Fitting a nanobody to an ABM domain

Oily side chains gain from being buried, while charged ones resist burial unless they find partners. The site on this target, an ABM domain-containing protein from Actinomycetes, mixes the two. Leucines, valines and aromatic rings lie among acids and bases on helices, strands and a short loop, and our binder, a 125-residue nanobody, has to accommodate them together.

The target: MSNGQLDLVFRFRVKHGKLEQFQKAIDRILPVVEEKEPYVLEYNIYKNAEGVYTQHERYIDEDAMFRHLEVTAEGQKEWAEATEVEEVNVLGDASDRFWDLFGSPRTHAYSLFRNVKR

The starting nanobody: QVQLVESGGGSVQAGGSLRLSCAASGTTPLIVIMGWFRQAPGKEREGVAALFPFIGDAYYADSVKGRFTVSLDNAKNTVYLQMNSLKPEDTALYYCAAITLRGRSRSRLRSYQYWGQGTQVTVSA

The two are predicted to dock like this:
């Protein structure tokens, strides 16, 4: 059972010839996050000069992450088809279920060590 | 609902190759894992390979590592199992299966909510 905030920080590239599909996927997902998903606290997509993306998602808890995937499923499928994920960093204490479903050598666990909140 | 249909099975001599296909069709619950399973006569169904579409990682049973490769053609909603260096021990009915977001574990058969009907692979000595 999840017991707190969960963040995903992942790095990816867009597959050759798939930029339009990637853009359509984020255009399908982002309005849903903004308008219907108050349990998604951050949804930030960054791109560097070499065309590599780093995306930061912050969820009120693990259940929120699963709900986000369910609510945006069509966009998520389109996204997955268009991208190659290089690394996933899971920040917070994800459940055994999360790891049993999504665990991989490129997916890394981090527990909160110290923080400052304002 | 998702429907899964396997094809590509057949008979081959030891050392040969086959490529199995699993075509997915139907409505759009998000599939988080596609798995290949097999069941030989008189044995329990066992996992062979799994693919995680989001991160692109694939996992293999020890008995098939280096010989079998799973891949995905997203445009066709089709998962492939390339089987090389086949052995008589690989003789089995091969199934593809899928876990949606309601699954709890990729290693539990009950988490796989959709199953194909199976395709037979027979490897002669």
């Amino acid at each position: 059972m999840s017991n707190g905030q969960l963040d995903l920080v992942f790095r990816f590239r867009v597959k050759h010839g798939k930029l339009e599909q990637f853009q359509k996927a984020i255009d399908r997902i982002l309005p849903v996050v903004e308008e219907k998903e108050p349990y998604v606290l951050e949804y930030n997509i960054y791109k560097n000069a070499e065309g590599v993306y780093t995306q930061h998602e912050r969820y009120i808890d693990e259940d929120a992450m699963f709900r986000h995937l369910e609510v945006t499923a069509e966009g998520q499928k389109e996204w997955a088809e268009a991208t190659e994920v290089e690394e996933v960093n899971v920040l917070g204490d994800a459940s055994d279920r999360f790891w049993d479903l999504f665990g991989s050598p490129r997916t890394h666990a981090y527990s909160l060590f110290r923080n400052v909140k304002r | 609902q998702v429907q899964l249909v396997e094809s590509g099975g057949g008979s081959v001599q030891a050392g040969g190759s086959l490529r199995l296909s699993c075509a997915a069709s139907g409505t759009t619950p998000l599939i988080v894992i596609m798995g290949w399973f097999r069941q030989a006569p008189g044995k329990e169904r066992e996992g062979v390979a799994a693919l995680f579409p989001f991160i692109g990682d694939a996992y293999y049973a020890d008995s098939v590592k280096g010989r079998f490769t799973v891949s995905l053609d997203n445009a066709k909603n089709t998962v492939y199992l390339q089987m090389n260096s086949l052995k008589p021990e690989d003789t089995a009915l091969y199934y593809c299966a899928a876990i949606t977001l309601r699954g709890r574990s990729r290693s539990r058969l009950r988490s796989y909510q959709y199953w194909g009907q199976g395709t037979q692979v027979t490897v002669s000595a």

Every structure and outcome here is computed, with nothing measured at the bench. Residues are numbered sequentially along each chain, without an antibody numbering scheme. Each step edits the working design, meaning the best one so far.

Is binding impaired by P29E and F52K? The binder's Pro29, in CDR1, has no steady contact, and its Phe52, in CDR2, only grazes target Leu101. Result: not at all; predicted binding is enhanced, and both edits stay. Glu29 makes no steady contact either, but Lys52 rests against target Leu101 and hydrogen-bonds to the backbone of target Asp100 and Gly103. Lysine probably suits this spot because its hydrocarbon stem can pack while its amine reaches carbonyl oxygens, though the edits are not tested separately.

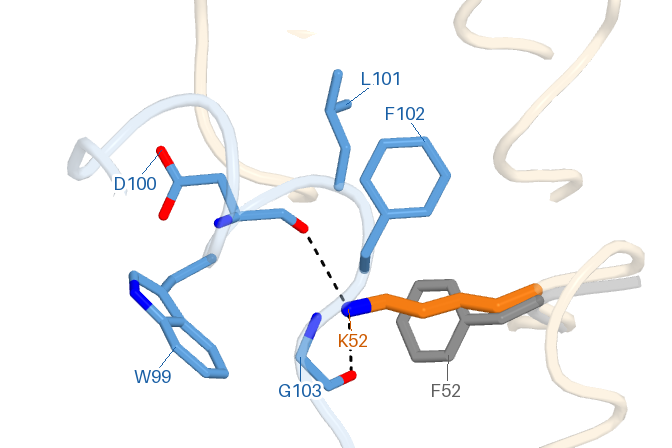
F52K beside target Asp100, Leu101 and Gly103, with the old side chain gray, the new one orange and target residues blue. Only one of the repeated predictions is pictured each time, with dashes for its possible hydrogen bonds; the text follows the consensus of the predictions, so the two can differ.

Do I55L and L101V make the binder less effective? Its Ile55, in CDR2, lies against target Phe102 and Ser104, with a backbone hydrogen bond to target Arg106. Its Leu101, in CDR3, covers target Phe66, Leu69 and Glu70 and bonds to target Arg97 through the backbone. Result: no, it is predicted to be more effective, and both edits are kept. Leu55 retains the backbone bond and leans on target Val85, while Val101 keeps its predecessor's partners. A subtly better hydrophobic fit at either position may explain the gain.

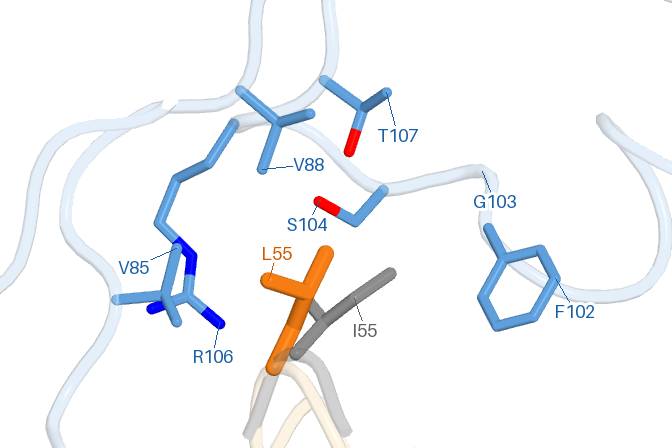
I55L among target Val85, Phe102, Ser104 and Arg106.

Does the T28F, R106Y variant hold the target more tightly? The binder's Thr28, in CDR1, brushes target Ala73, and its Arg106, in CDR3, has no regular partner. Result: seemingly not; the modelled grip stays similar, and the working design stands. Phe28 reaches target Glu74, and Tyr106 lies on target Asp100 and Leu101. Perhaps these rings bury too little surface to matter.

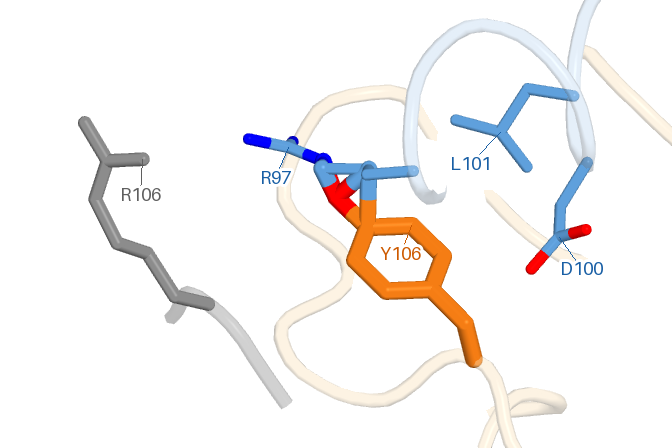
R106Y near target Arg97, Asp100 and Leu101, with the old binder overlaid on the new pose.

Do T28A and L55D favour binding or disfavour it? The binder's Thr28 skims target Ala73, while its Leu55 sits on target Val85. Result: they disfavour it in the prediction and are dropped. Ala28 skims the same residue. Asp55 gains a hydrogen bond to target Ser104, but the binder's Asp57 loses its own bond to that serine and its salt bridge to target Arg106. The new acid plausibly competes with its neighbour, besides placing a charge against an oily valine.

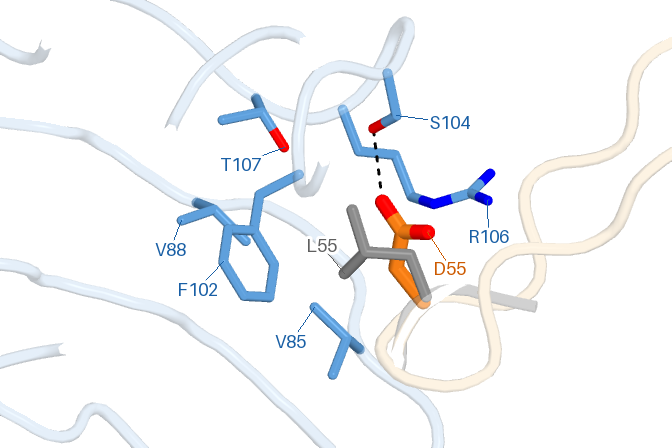
L55D near target Val85, Ser104 and Arg106.

Is binding impaired by V32L, K52Q and L55Y? The binder's Val32, in CDR1, touches target Leu101 and Phe102, Lys52 bonds to the target backbone, and Leu55 meets target Val85. Result: yes, predicted binding is severely impaired, and none is kept. Leu32 retains only target Phe102, and the shorter, neutral Gln52 loses the backbone bonds. Tyr55 spreads over target Val85, Val88 and Phe102. The missing lysine is a likely cause, although either bulkier side chain could contribute.

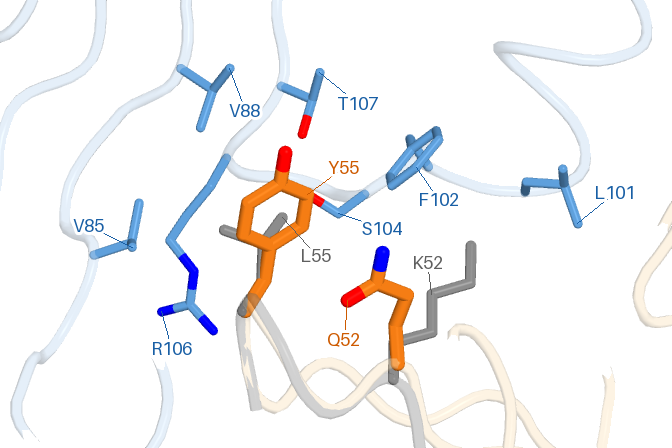
L55Y and K52Q beside target Val85, Val88, Leu101 and Phe102.

Do L109K and R110G render the binder less effective? In CDR3, Leu109 rests on target Arg97 and Asp100, and Arg110 touches that aspartate and hydrogen-bonds to its backbone. Result: no; it is predicted to be about as effective, so the working design is unchanged. Neither replacement makes steady contact, which suggests that the original contacts contribute little.

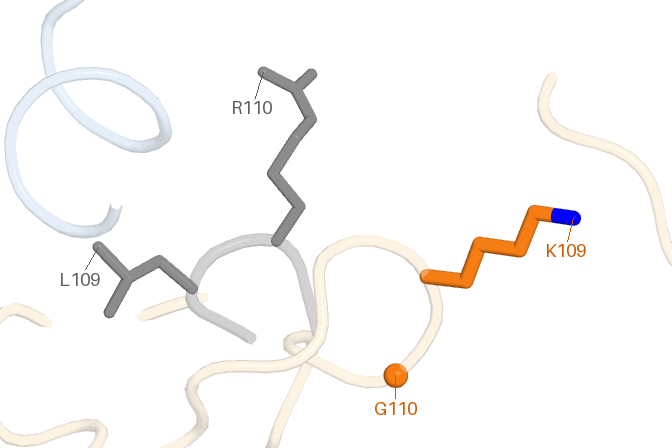
L109K and R110G, with the old binder overlaid on the new pose and no target residue near enough to draw.

Does the D57E, R106G variant hold on more tightly? The binder's Asp57, in CDR2, hydrogen-bonds to target Ser104 and pairs with target Arg106, while the binder's own Arg106 has no steady partner. Result: seemingly not; the computed grip is similar, and neither edit is adopted. Glu57 gives up the serine bond but keeps the salt bridge, and Gly106 just grazes target Asp100. The charge at 57 may matter more than the side chain's length.

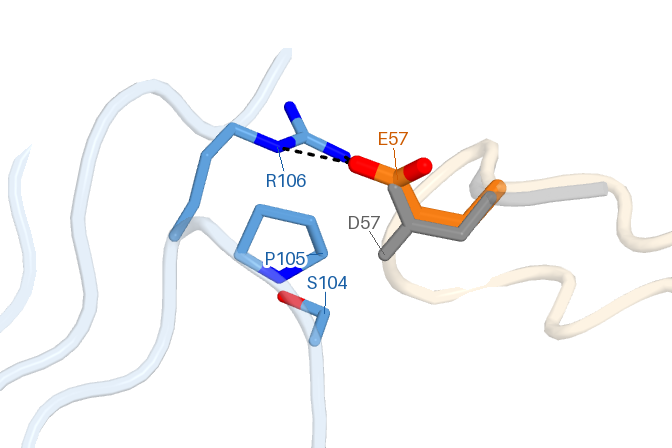
D57E beside target Ser104, Pro105 and Arg106.

Do K52F, G103S and L109S help binding or hinder it? The binder's Lys52 bonds to the backbone of target Asp100 and Gly103. In CDR3, its Gly103 makes a backbone bond to target Arg97, and Leu109 lies on target Arg97 and Asp100. Result: they are predicted to hinder it and are discarded. Phe52 and Ser103 touch the target only lightly, Ser109 has no steady contact, and binder Tyr59 loses its bond to the backbone of target Gly103. Since Leu109 has already been replaced without apparent cost, suspicion again falls on losing the lysine, whose hydrogen bonds a phenyl ring cannot supply.

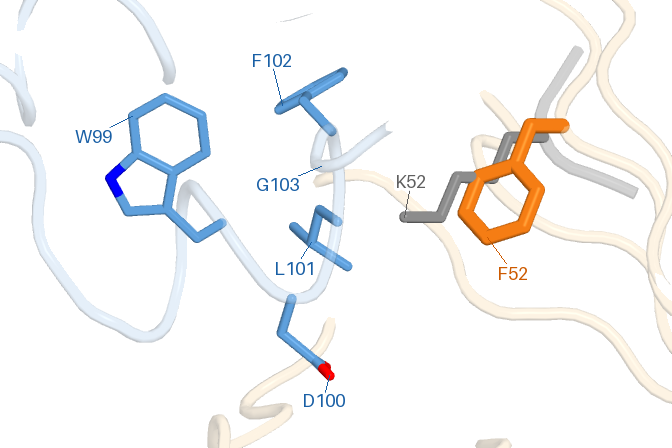
K52F beside target Asp100, Leu101 and Gly103.

Is binding impaired by G103D, R104G and L109G? All three lie in CDR3, where Gly103 bonds to target Arg97, Arg104 brushes target Glu70, and Leu109 meets target Arg97 and Asp100. Result: no, predicted binding is preserved, and the working design stays. Asp103 and Gly109 make no steady contact, Gly104 skims target Arg97 and Leu101, and binder Val101 loses its backbone bond to target Arg97. This stretch of the loop appears forgiving.

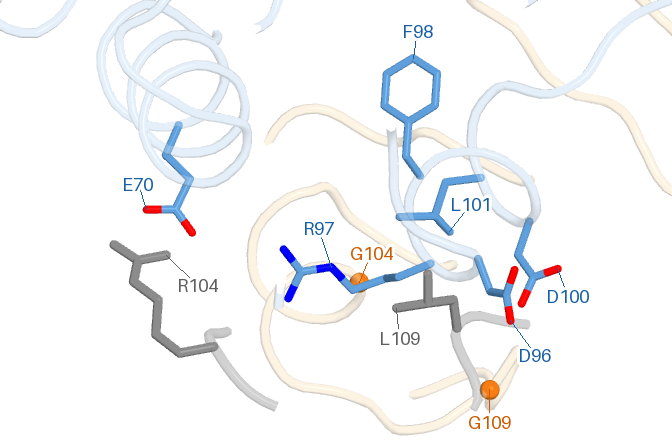
L109G and R104G near target Glu70, Arg97, Asp100 and Leu101.

Do T28I, D57V and R110W make the binder less effective? Its Thr28 grazes target Ala73, Asp57 engages target Ser104 and Arg106, and Arg110 contacts target Asp100. Result: yes, far less effective by prediction, and the edits are dropped. The variant has no reliable modelled placement, so its contacts cannot be read. Positions 28 and 110 have tolerated other changes, which points to valine's inability to form the salt bridge at 57, though a bulky tryptophan might also interfere.

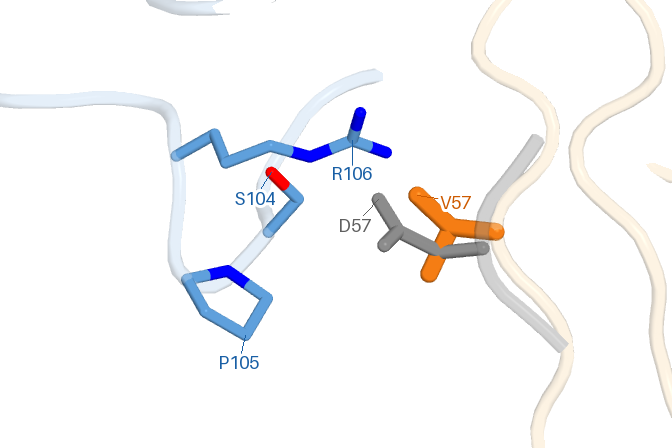
D57V near target Ser104 and Arg106, with the variant overlaid on the earlier design's pose.

Does the I33Y, Y59T variant grip more tightly? The binder's Ile33, in CDR1, sits against target Leu101, and its Tyr59, in CDR2, hydrogen-bonds to the backbone of target Gly103. Result: seemingly not; the predicted grip loosens sharply, and both edits are rejected. Tyr33 still meets the leucine, but Thr59 has no steady contact. Threonine is probably too short to make the bond, and a ring at 33 may cause crowding.

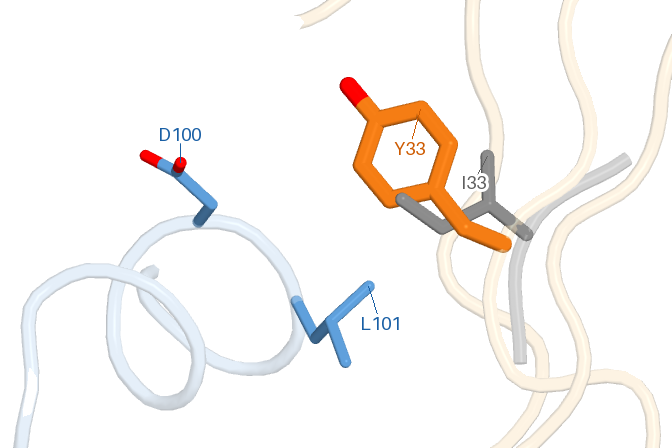
I33Y beside target Asp100 and Leu101.

Do P53I, G103S and R106S favour binding or disfavour it? The binder's Pro53, in CDR2, brushes target Ala80, its Gly103 bonds to target Arg97, and its Arg106 lacks a steady partner. Result: they favour predicted binding, and all three enter the working design. Ile53 has no steady contact, Ser103 keeps the backbone bond, and Ser106 grazes target Asp100. These contacts do not explain the gain.

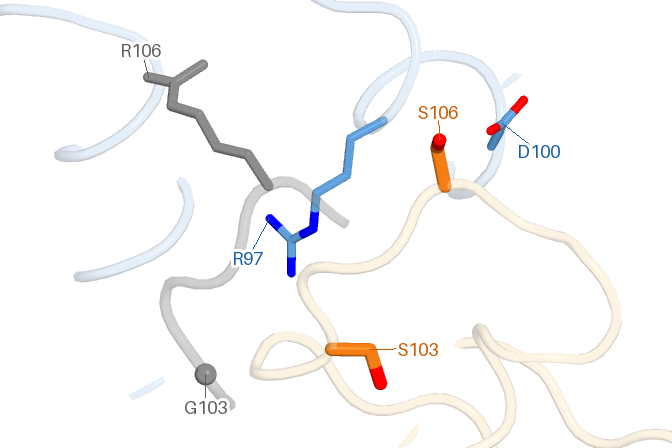
G103S and R106S near target Arg97 and Asp100, with the old binder overlaid on the new pose.

Is binding impaired by I33V and G56K? The binder's Ile33 rests on target Leu101, and its Gly56, in CDR2, skims target Arg106. Result: no, it is preserved in the model, and the working design stands. Val33 keeps the leucine contact. Lys56 bonds to the backbone of target Ala80 but approaches target Lys15, so repulsion may offset the new bond.

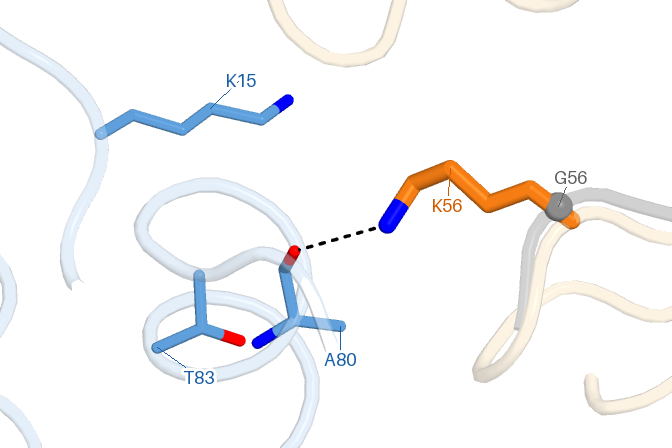
G56K near target Lys15, Ala80 and Thr83.

Do F54G and R110G render the binder less effective? Its Phe54, in CDR2, covers target Gln76, Trp79 and Ala80, while Arg110 now has no steady contact. Result: no; it is predicted to be equally effective, and neither edit is taken up. Neither glycine holds a contact, and binder Leu55 gains one with target Arg106. The contacts leave it unclear why losing a well-packed ring costs so little.

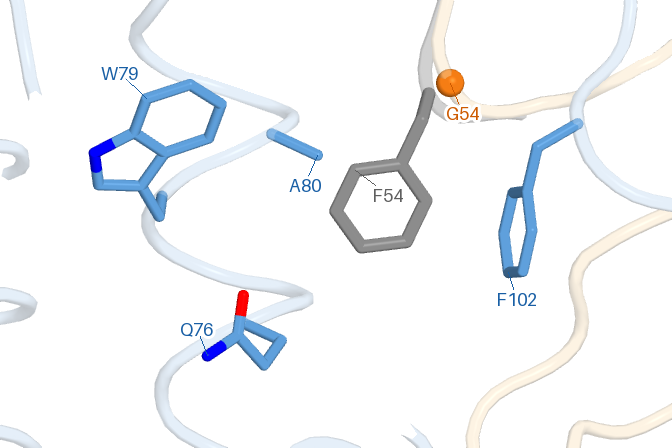
F54G beside target Gln76, Trp79, Ala80 and Phe102.

Does the I33V, G56K, L109K variant hold on more tightly? The binder's Ile33 meets target Leu101, Gly56 brushes target Arg106, and Leu109 now has no steady partner. Result: seemingly not; the computed grip stays similar, and the edits are left out. Val33 only grazes target Leu101, and Lys109 target Asp100. Lys56 bonds to the backbone of target Ala80 and Thr83, again possibly offset by nearby target Lys15.

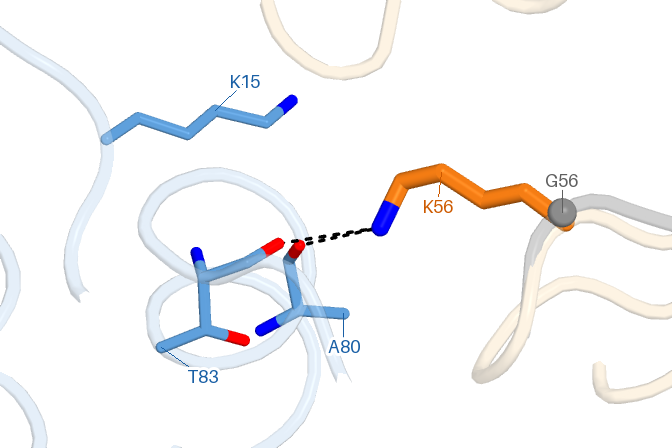
G56K with target Lys15, Ala80 and Thr83.

The best design overall carries P29E, F52K, P53I, I55L, L101V, G103S and R106S. It is predicted to bind far better than the start, with moderate confidence in its modelled interface.

Its sequence: QVQLVESGGGSVQAGGSLRLSCAASGTTELIVIMGWFRQAPGKEREGVAALKIFLGDAYYADSVKGRFTVSLDNAKNTVYLQMNSLKPEDTALYYCAAITVRSRSSSRLRSYQYWGQGTQVTVSA

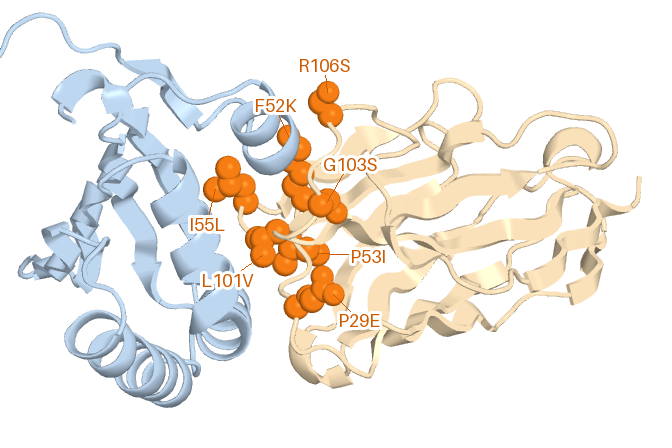
The final complex, with the target pale blue, the binder pale orange and side chains that differ from the start as orange spheres.

What does this target want? With the caveat that every edit was made in combination, the predictions favour a binder that uses CDR2 to engage the target from Asp100 to Arg106. That means lysine at binder position 52 for the backbone carbonyls, an acid at 57 for target Arg106, leucine at 55 for target Val85, and probably tyrosine at 59.

Aliphatic side chains supply much of the rest: binder Leu30 on the helix around target Ala73, Val32 and Ile33 on target Leu101, and Val101 on target Leu69 and Glu70. Binder positions 54, 106, 109 and 110 appear more tolerant. The predictions advise against replacing Lys52, removing the charge at 57, putting aspartate or tyrosine at 55, or pairing a ring at 33 with a short side chain at 59.